Mutational analysis of a nanobody designed against a DUF4440 protein

The target was a DUF4440 domain-containing protein from Hyphomonadaceae, or possibly one domain of it: MPDFSDIWDIEKQLWTGPAEEYDRLMAPHCVMVFPLPAGILKREKIIETVKLAPRWDHVEFDSETAVQSGEGTVTLAYVGRCLKDHDTYEAYCSSTYVKSDKGWQIVQHQQTPA

The starting nanobody was: QVQLVESGGGLVQAGASLRLSCAASGSIDYSRLLSVGWYRQAPGKQRELVAAIDKGMMLINYADSVKGRFTISRDRAKNMVYLQMNSLKPEDTAVYYCNFQFLKSRRTYDSWGQGTQVTVSS

A model of the two together, with the target as the first chain:
Amino acid sequence: MPDFSDIWDIEKQLWTGPAEEYDRLMAPHCVMVFPLPAGILKREKIIETVKLAPRWDHVEFDSETAVQSGEGTVTLAYVGRCLKDHDTYEAYCSSTYVKSDKGWQIVQHQQTPA
Amino acid sequence: QVQLVESGGGLVQAGASLRLSCAASGSIDYSRLLSVGWYRQAPGKQRELVAAIDKGMMLINYADSVKGRFTISRDRAKNMVYLQMNSLKPEDTAVYYCNFQFLKSRRTYDSWGQGTQVTVSS
Repeated sequence: MPDFSDIWDIEKQLWTGPAEEYDRLMAPHCVMVFPLPAGILKREKIIETVKLAPRWDHVEFDSETAVQSGEGTVTLAYVGRCLKDHDTYEAYCSSTYVKSDKGWQIVQHQQTPA
Repeated sequence: QVQLVESGGGLVQAGASLRLSCAASGSIDYSRLLSVGWYRQAPGKQRELVAAIDKGMMLINYADSVKGRFTISRDRAKNMVYLQMNSLKPEDTAVYYCNFQFLKSRRTYDSWGQGTQVTVSS
């Protein structure tokens, strides 16, 4: 039975962690899709914007689904619920991970605000 | 309705600093607020993003032309958004607009201020 707990742990780290986590955990050719005005960001821009931003204190996932495609590709889908001070955010999310000699690395993420 | 009023613009020499302020008033539904930001428009050019604070992964995004010189910040308690502009250049001359973007009925809706003029002389 496949165990995707490592990948789910990485996903949480990307919501709450600093830019150094993104540098390690992102594949060289990663794209992420955010609501406007951020829009579509690639690896370099993702790291730059995370360096400048406060990070969510807490994130909870709901409705978790993981689908493996071939030997080294996993797509996650979930509802993310985030908290920082009095700010909250809820979004339907997807992320795609590929396995490399460095472990699982994210290649795709998308958010649709709820 | 949200009303946005910008202030702090003016005429300055190259190399100077300005701080723009955006006062938000009215009914502000922070649970639906996705983004606050500053845009600018020079004559004959399209409006462009200067800086934004996005709710997603708590992103702060700056236009490449202003990185390291401009800083966006927010005071939620005072309903204020600021743009600190340092090392101003003549190419920063534009009308600067404050923007709040909300999620409403599965669409995004923008509220805009009237703008404040920034003119940078060489």

The site on the target comprised helical residues (including L14, W15 and much of K45 to L52), strand residues (including M32, Y89 and H109) and loops at F34 to A38 and A53 to W56. Numbering is sequential along each chain and follows no antibody scheme. None of these nanobodies was made or assayed, and all structures and binding effects are predictions.

Each candidate was compared with its parent, the best design so far. Mutations are always the binder's. The starting design could not be placed reliably on the target, so its residues had no assignable contacts.

The first candidate carried K55L, replacing a charged CDR2 side chain with a hydrophobic one. Predicted recognition of the target was poorer. No reliable pose emerged to explain why, and the starting design remained the parent.

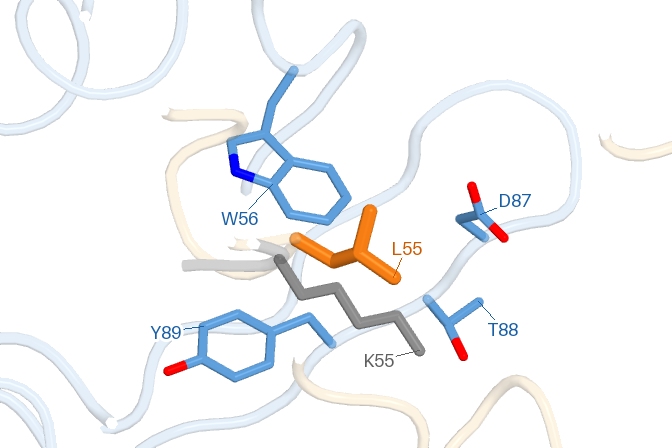
K55L beside target W56, D87, T88 and Y89, with the old side chain in gray, the new in orange and target residues in blue. Each close-up shows one of several predicted models, with close polar atoms joined by dashes; only those that persist from model to model count as bonds in the text.

S35R added a positive charge to CDR1, while N61S shortened a polar residue in CDR2. Predicted binding went down. The position of the binder stayed uncertain, and the pair was dropped.

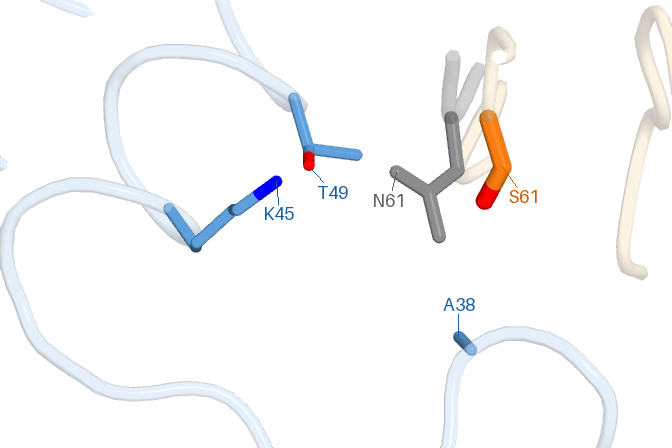
N61S with target A38, K45 and T49.

L34P constrained the CDR1 backbone, and the accompanying A52G removed a methyl group from CDR2. With both introduced, the modelled complex was weaker. It again lacked a dependable pose, and neither mutation was kept.

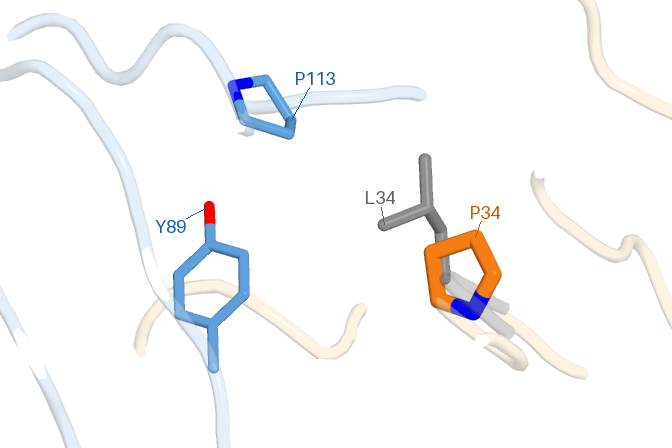
L34P with target Y89 and P113.

R32I removed a CDR1 charge, and M58Q made a CDR2 side chain more polar. Together they gave looser predicted binding. With no settled interface to inspect, the cause was unclear, and both were discarded.

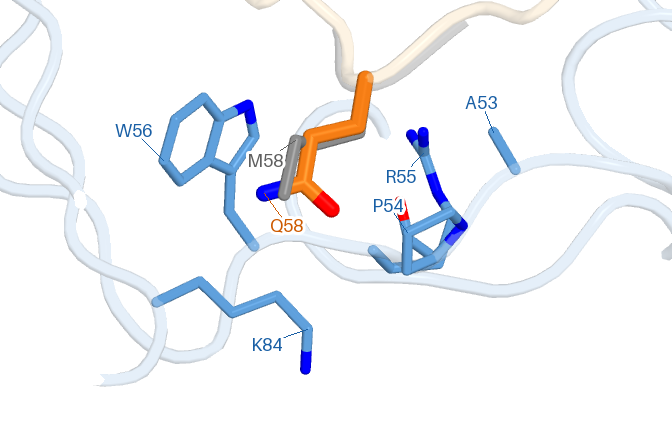
M58Q with target A53 to W56 and K84.

S35F placed an aromatic ring in CDR1, while G56N put an amide in place of a CDR2 glycine. This variant was predicted to recognize the target less well. Its placement was also unresolved, and the parent stood.

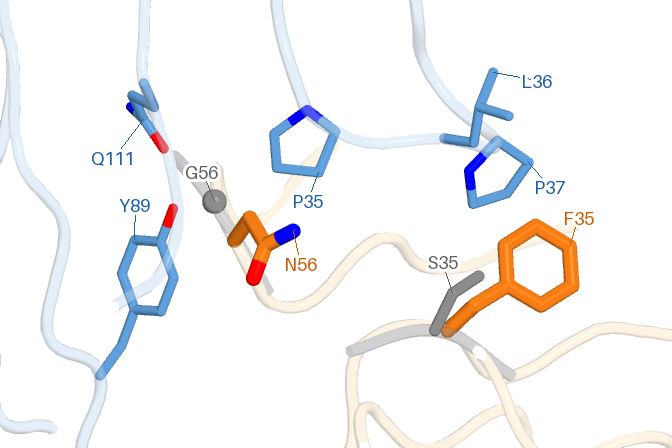
G56N and S35F with target P35 to P37, Y89 and Q111.

M57D exchanged a hydrophobic CDR2 side chain for a short acidic one. Computed binding fell. There were no trustworthy contacts to account for this, and methionine was retained.

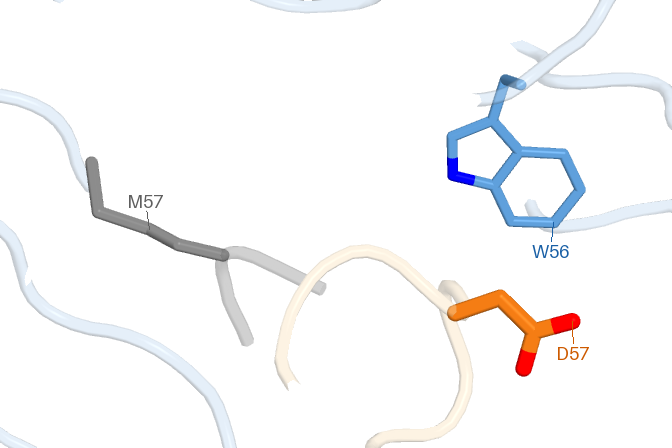
M57D near target W56, with the old binder laid onto the new pose.

G56A added a methyl group in CDR2, and Q101R added a positive charge in CDR3. The modelled complex was tighter, and this candidate became the parent. It adopted a credible pose, with A56 against target F34 and R101 against target L36. Alanine may have steadied the loop, or arginine may have supplied useful reach, but their contributions could not be separated.

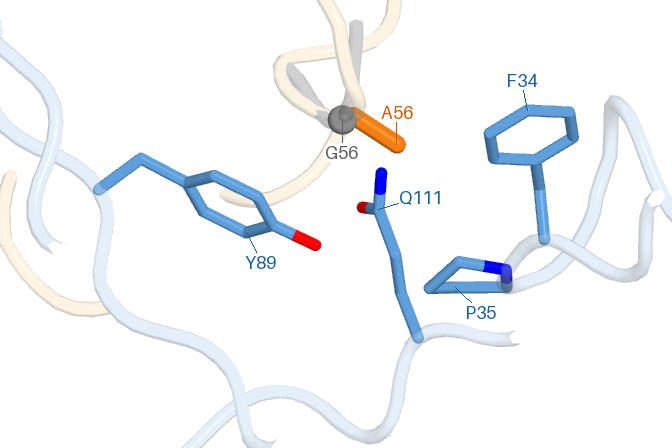
G56A with target F34, P35, Y89 and Q111.

L59I altered the branching of a CDR2 leucine that rested on target F34 and T49. Predicted binding loosened. The pose became unreliable, suggesting that side-chain shape mattered here as well as hydrophobicity, and leucine stayed.

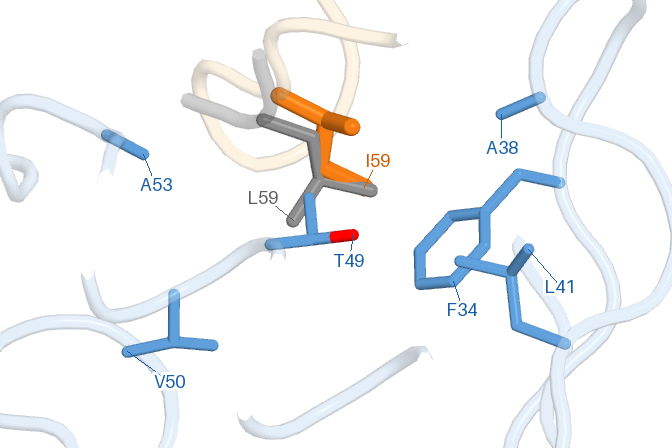
L59I with target F34, A38, L41, T49, V50 and A53.

M58G removed a side chain that lay against target P54, R55, W56 and K84. Modelled recognition was poorer, and the mutation was rejected. The binder could no longer be placed with confidence, probably because glycine gave up that packing and made the loop more flexible.

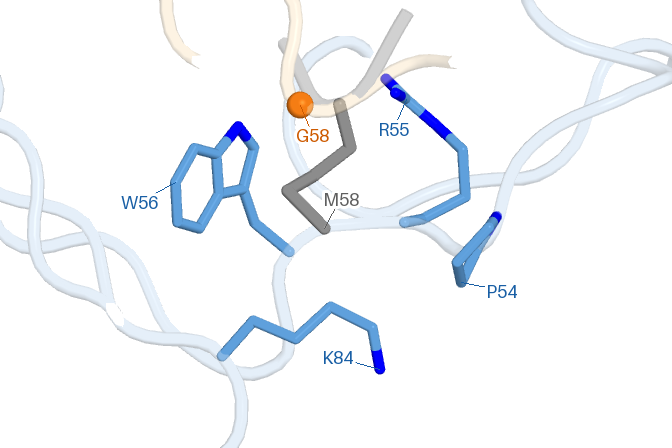
M58G with target P54, R55, W56 and K84.

K55G removed a lysine that packed against target W56 and Y89 and hydrogen-bonded to the backbone of target T88, while its own backbone bonded to W56. Predicted binding dropped sharply, and the parent was kept. The pose was lost, plausibly because glycine offered no carbon chain to the aromatic rings and held the backbone less firmly.

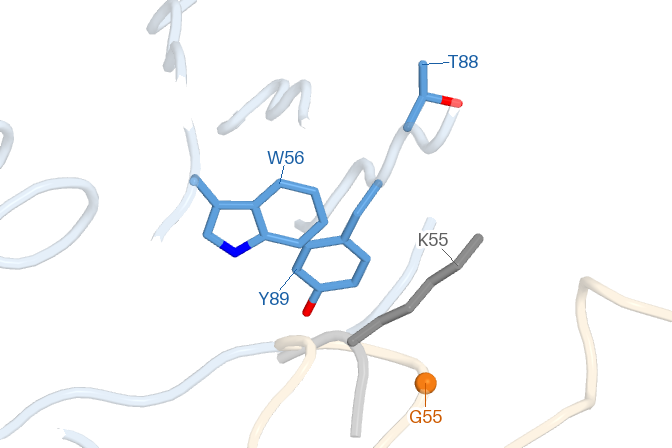
K55G with target W56, T88 and Y89.

L59H put a polar ring in place of the leucine touching target F34 and T49. The computed complex was weaker, so leucine again stayed. As with isoleucine, no dependable pose remained, consistent with a spot fitted to the flexible, nonpolar shape of leucine.

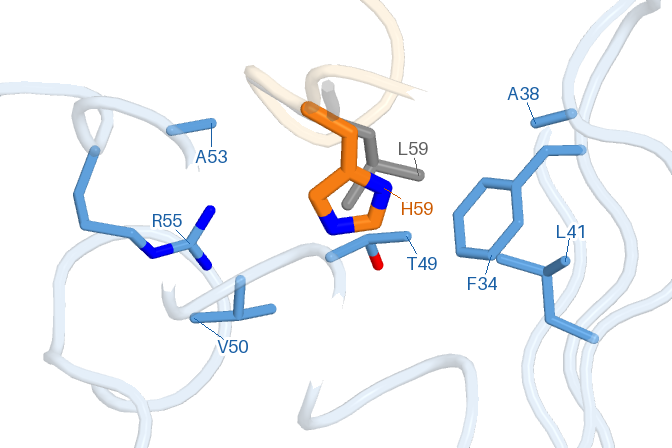
L59H with target F34, T49, V50 and neighbouring residues.

M57F replaced a methionine that contacted target L14, W15, Y22 and F34 and hydrogen-bonded through its backbone to target R55. Predicted binding was far tighter, making this the new parent. F57 kept those interactions except the one with Y22, and also reached target M32 and H109. A rigid ring probably filled this largely hydrophobic pocket better, a reading that also fitted the earlier result with aspartate. Elsewhere, binder L34 met target Y89, and binder N61 touched target T49 and hydrogen-bonded to K45, while binder M58 left target R55 and K84.

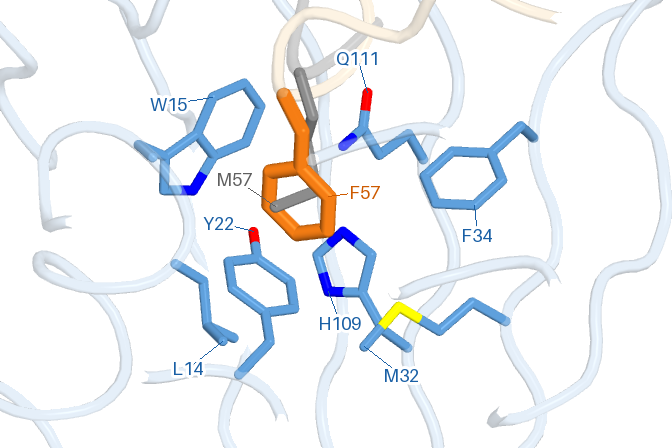
M57F with target L14, W15, Y22, M32, F34, H109 and Q111.

D54S removed an acid lying against target P37, and was paired with K55L at the lysine contacting target W56, T88 and Y89. Predicted recognition improved, and both were carried forward. S54 only grazed target P37 and A38. L55 gave up the T88 bond but kept the aromatic packing and the backbone bond to W56. Binder A56 gained contact with target Y89, and binder N61 lost its bond to K45. Uncharged residues may have suited these nonpolar surfaces better. However, K55L alone had lowered predicted binding in the starting design, so any benefit apparently depended on D54S or the intervening mutations.

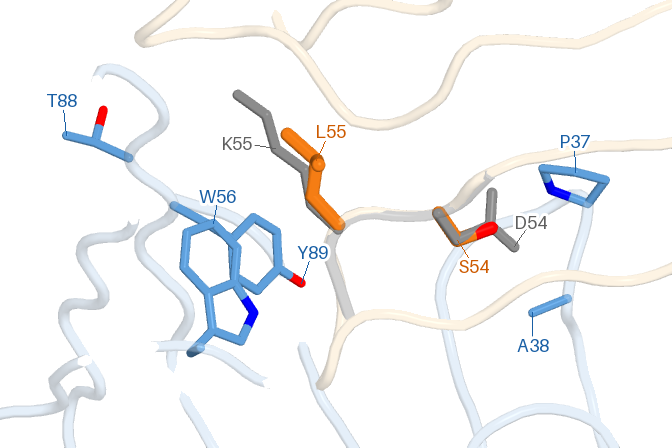
K55L and D54S with target P37, A38, W56, T88 and Y89.

R32Y replaced an arginine hydrogen-bonded to the backbone of target A114. Its partner, I60V, shortened a CDR2 residue that packed on target L52 and A53 and made a backbone-to-backbone hydrogen bond with T49. Predicted binding went down steeply, and the pair was rejected. V60 preserved the isoleucine's contacts, but Y32 found no stable partner, and binder R101 lost both its packing and a hydrogen bond to the backbone of target L36. These losses may have contributed, although neither mutation could be blamed individually.

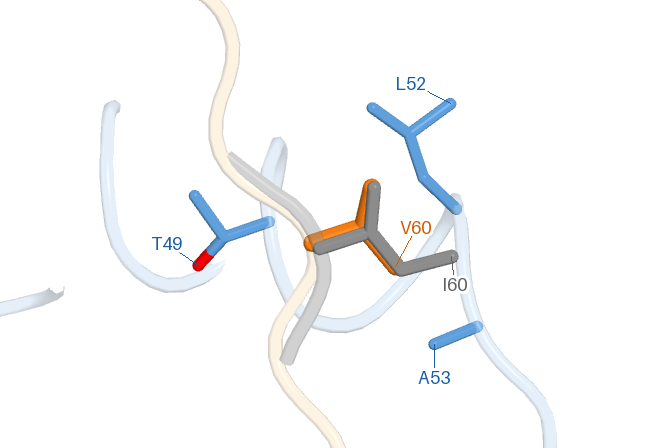
I60V with target T49, L52 and A53.

M58F enlarged the side chain resting on target P54 and W56. The modelled complex was about as stable as before, and the parent was retained. F58 additionally reached target K84 and D87, while binder R32 lost its bond to target A114. The changes may have offset each other, or the ring may have gained little from charged neighbours.

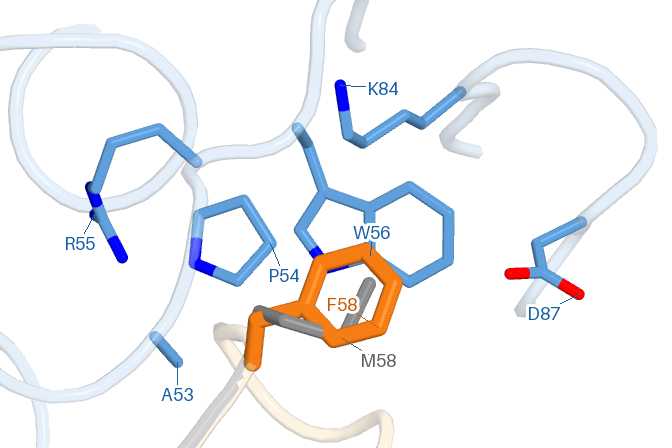
M58F with target A53 to W56, K84 and D87.

S54T added a methyl group to the serine skimming target P37 and A38, and M58I replaced the methionine on target P54 and W56. Predicted binding tightened, and both were adopted. T54 packed against target A38, and I58 added target A53 to the methionine's contacts. Binder A52 met target P37, and binder A56 gained a backbone hydrogen bond to target W56 but left Y89, while binder R101 stopped packing on target L36. The β-branched side chains may have firmed up CDR2, though neither was examined alone.

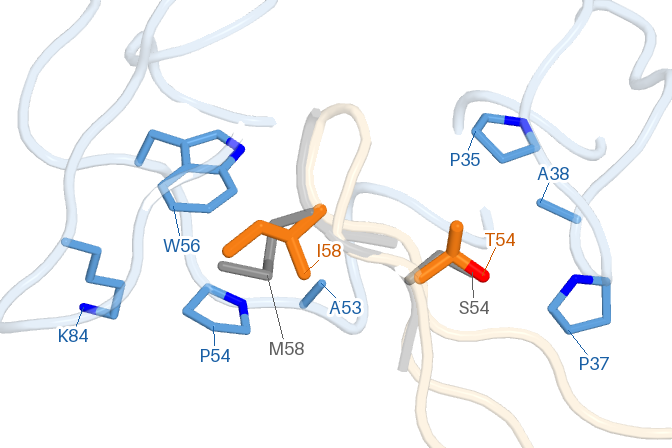
M58I and S54T with target P37, A38, A53, P54, W56 and neighbouring residues.

This candidate was the best overall, with a confidently modelled interface and far better predicted binding than the start. It carried D54T, K55L, G56A, M57F, M58I and Q101R: QVQLVESGGGLVQAGASLRLSCAASGSIDYSRLLSVGWYRQAPGKQRELVAAITLAFILINYADSVKGRFTISRDRAKNMVYLQMNSLKPEDTAVYYCNFRFLKSRRTYDSWGQGTQVTVSS

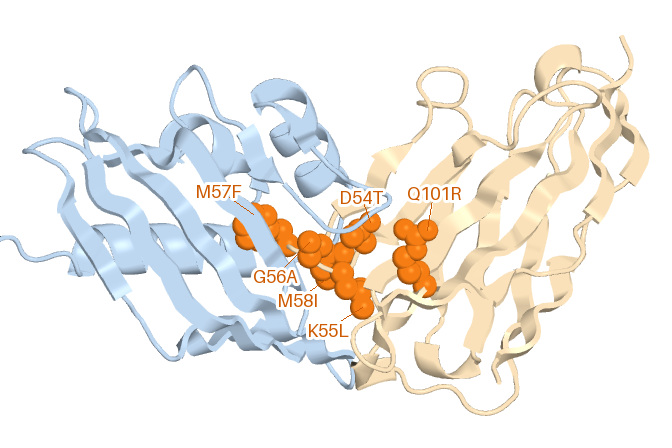
The final complex, with the target in pale blue, the binder in pale orange and side chains differing from the start as orange spheres.

The predictions favored an interface carried by a largely nonpolar CDR2. The clearest preference was for phenylalanine at binder position 57, in the pocket of target L14, W15, M32, F34 and H109, and for leucine at 59, against target F34 and T49. Positions 55 and 58 appeared to need side chains with enough hydrocarbon to flank target W56. Small uncharged residues at 54 and 56 were favored, though only in paired mutations. Backbone hydrogen bonds from binder 55, 56, 57 and 60 to target W56, R55 and T49 secured the loop.

Around this core, binder R101 bonded to the backbone of target L36, and binder L34 and L103 rested on target P113. Framework D64, K67, R74 and R76 formed salt bridges with target K45, E48 and D87, although these were never varied. The predictions argued against glycine at 55 or 58, aspartate at 57, isoleucine or histidine at 59, and the combination of R32Y with I60V.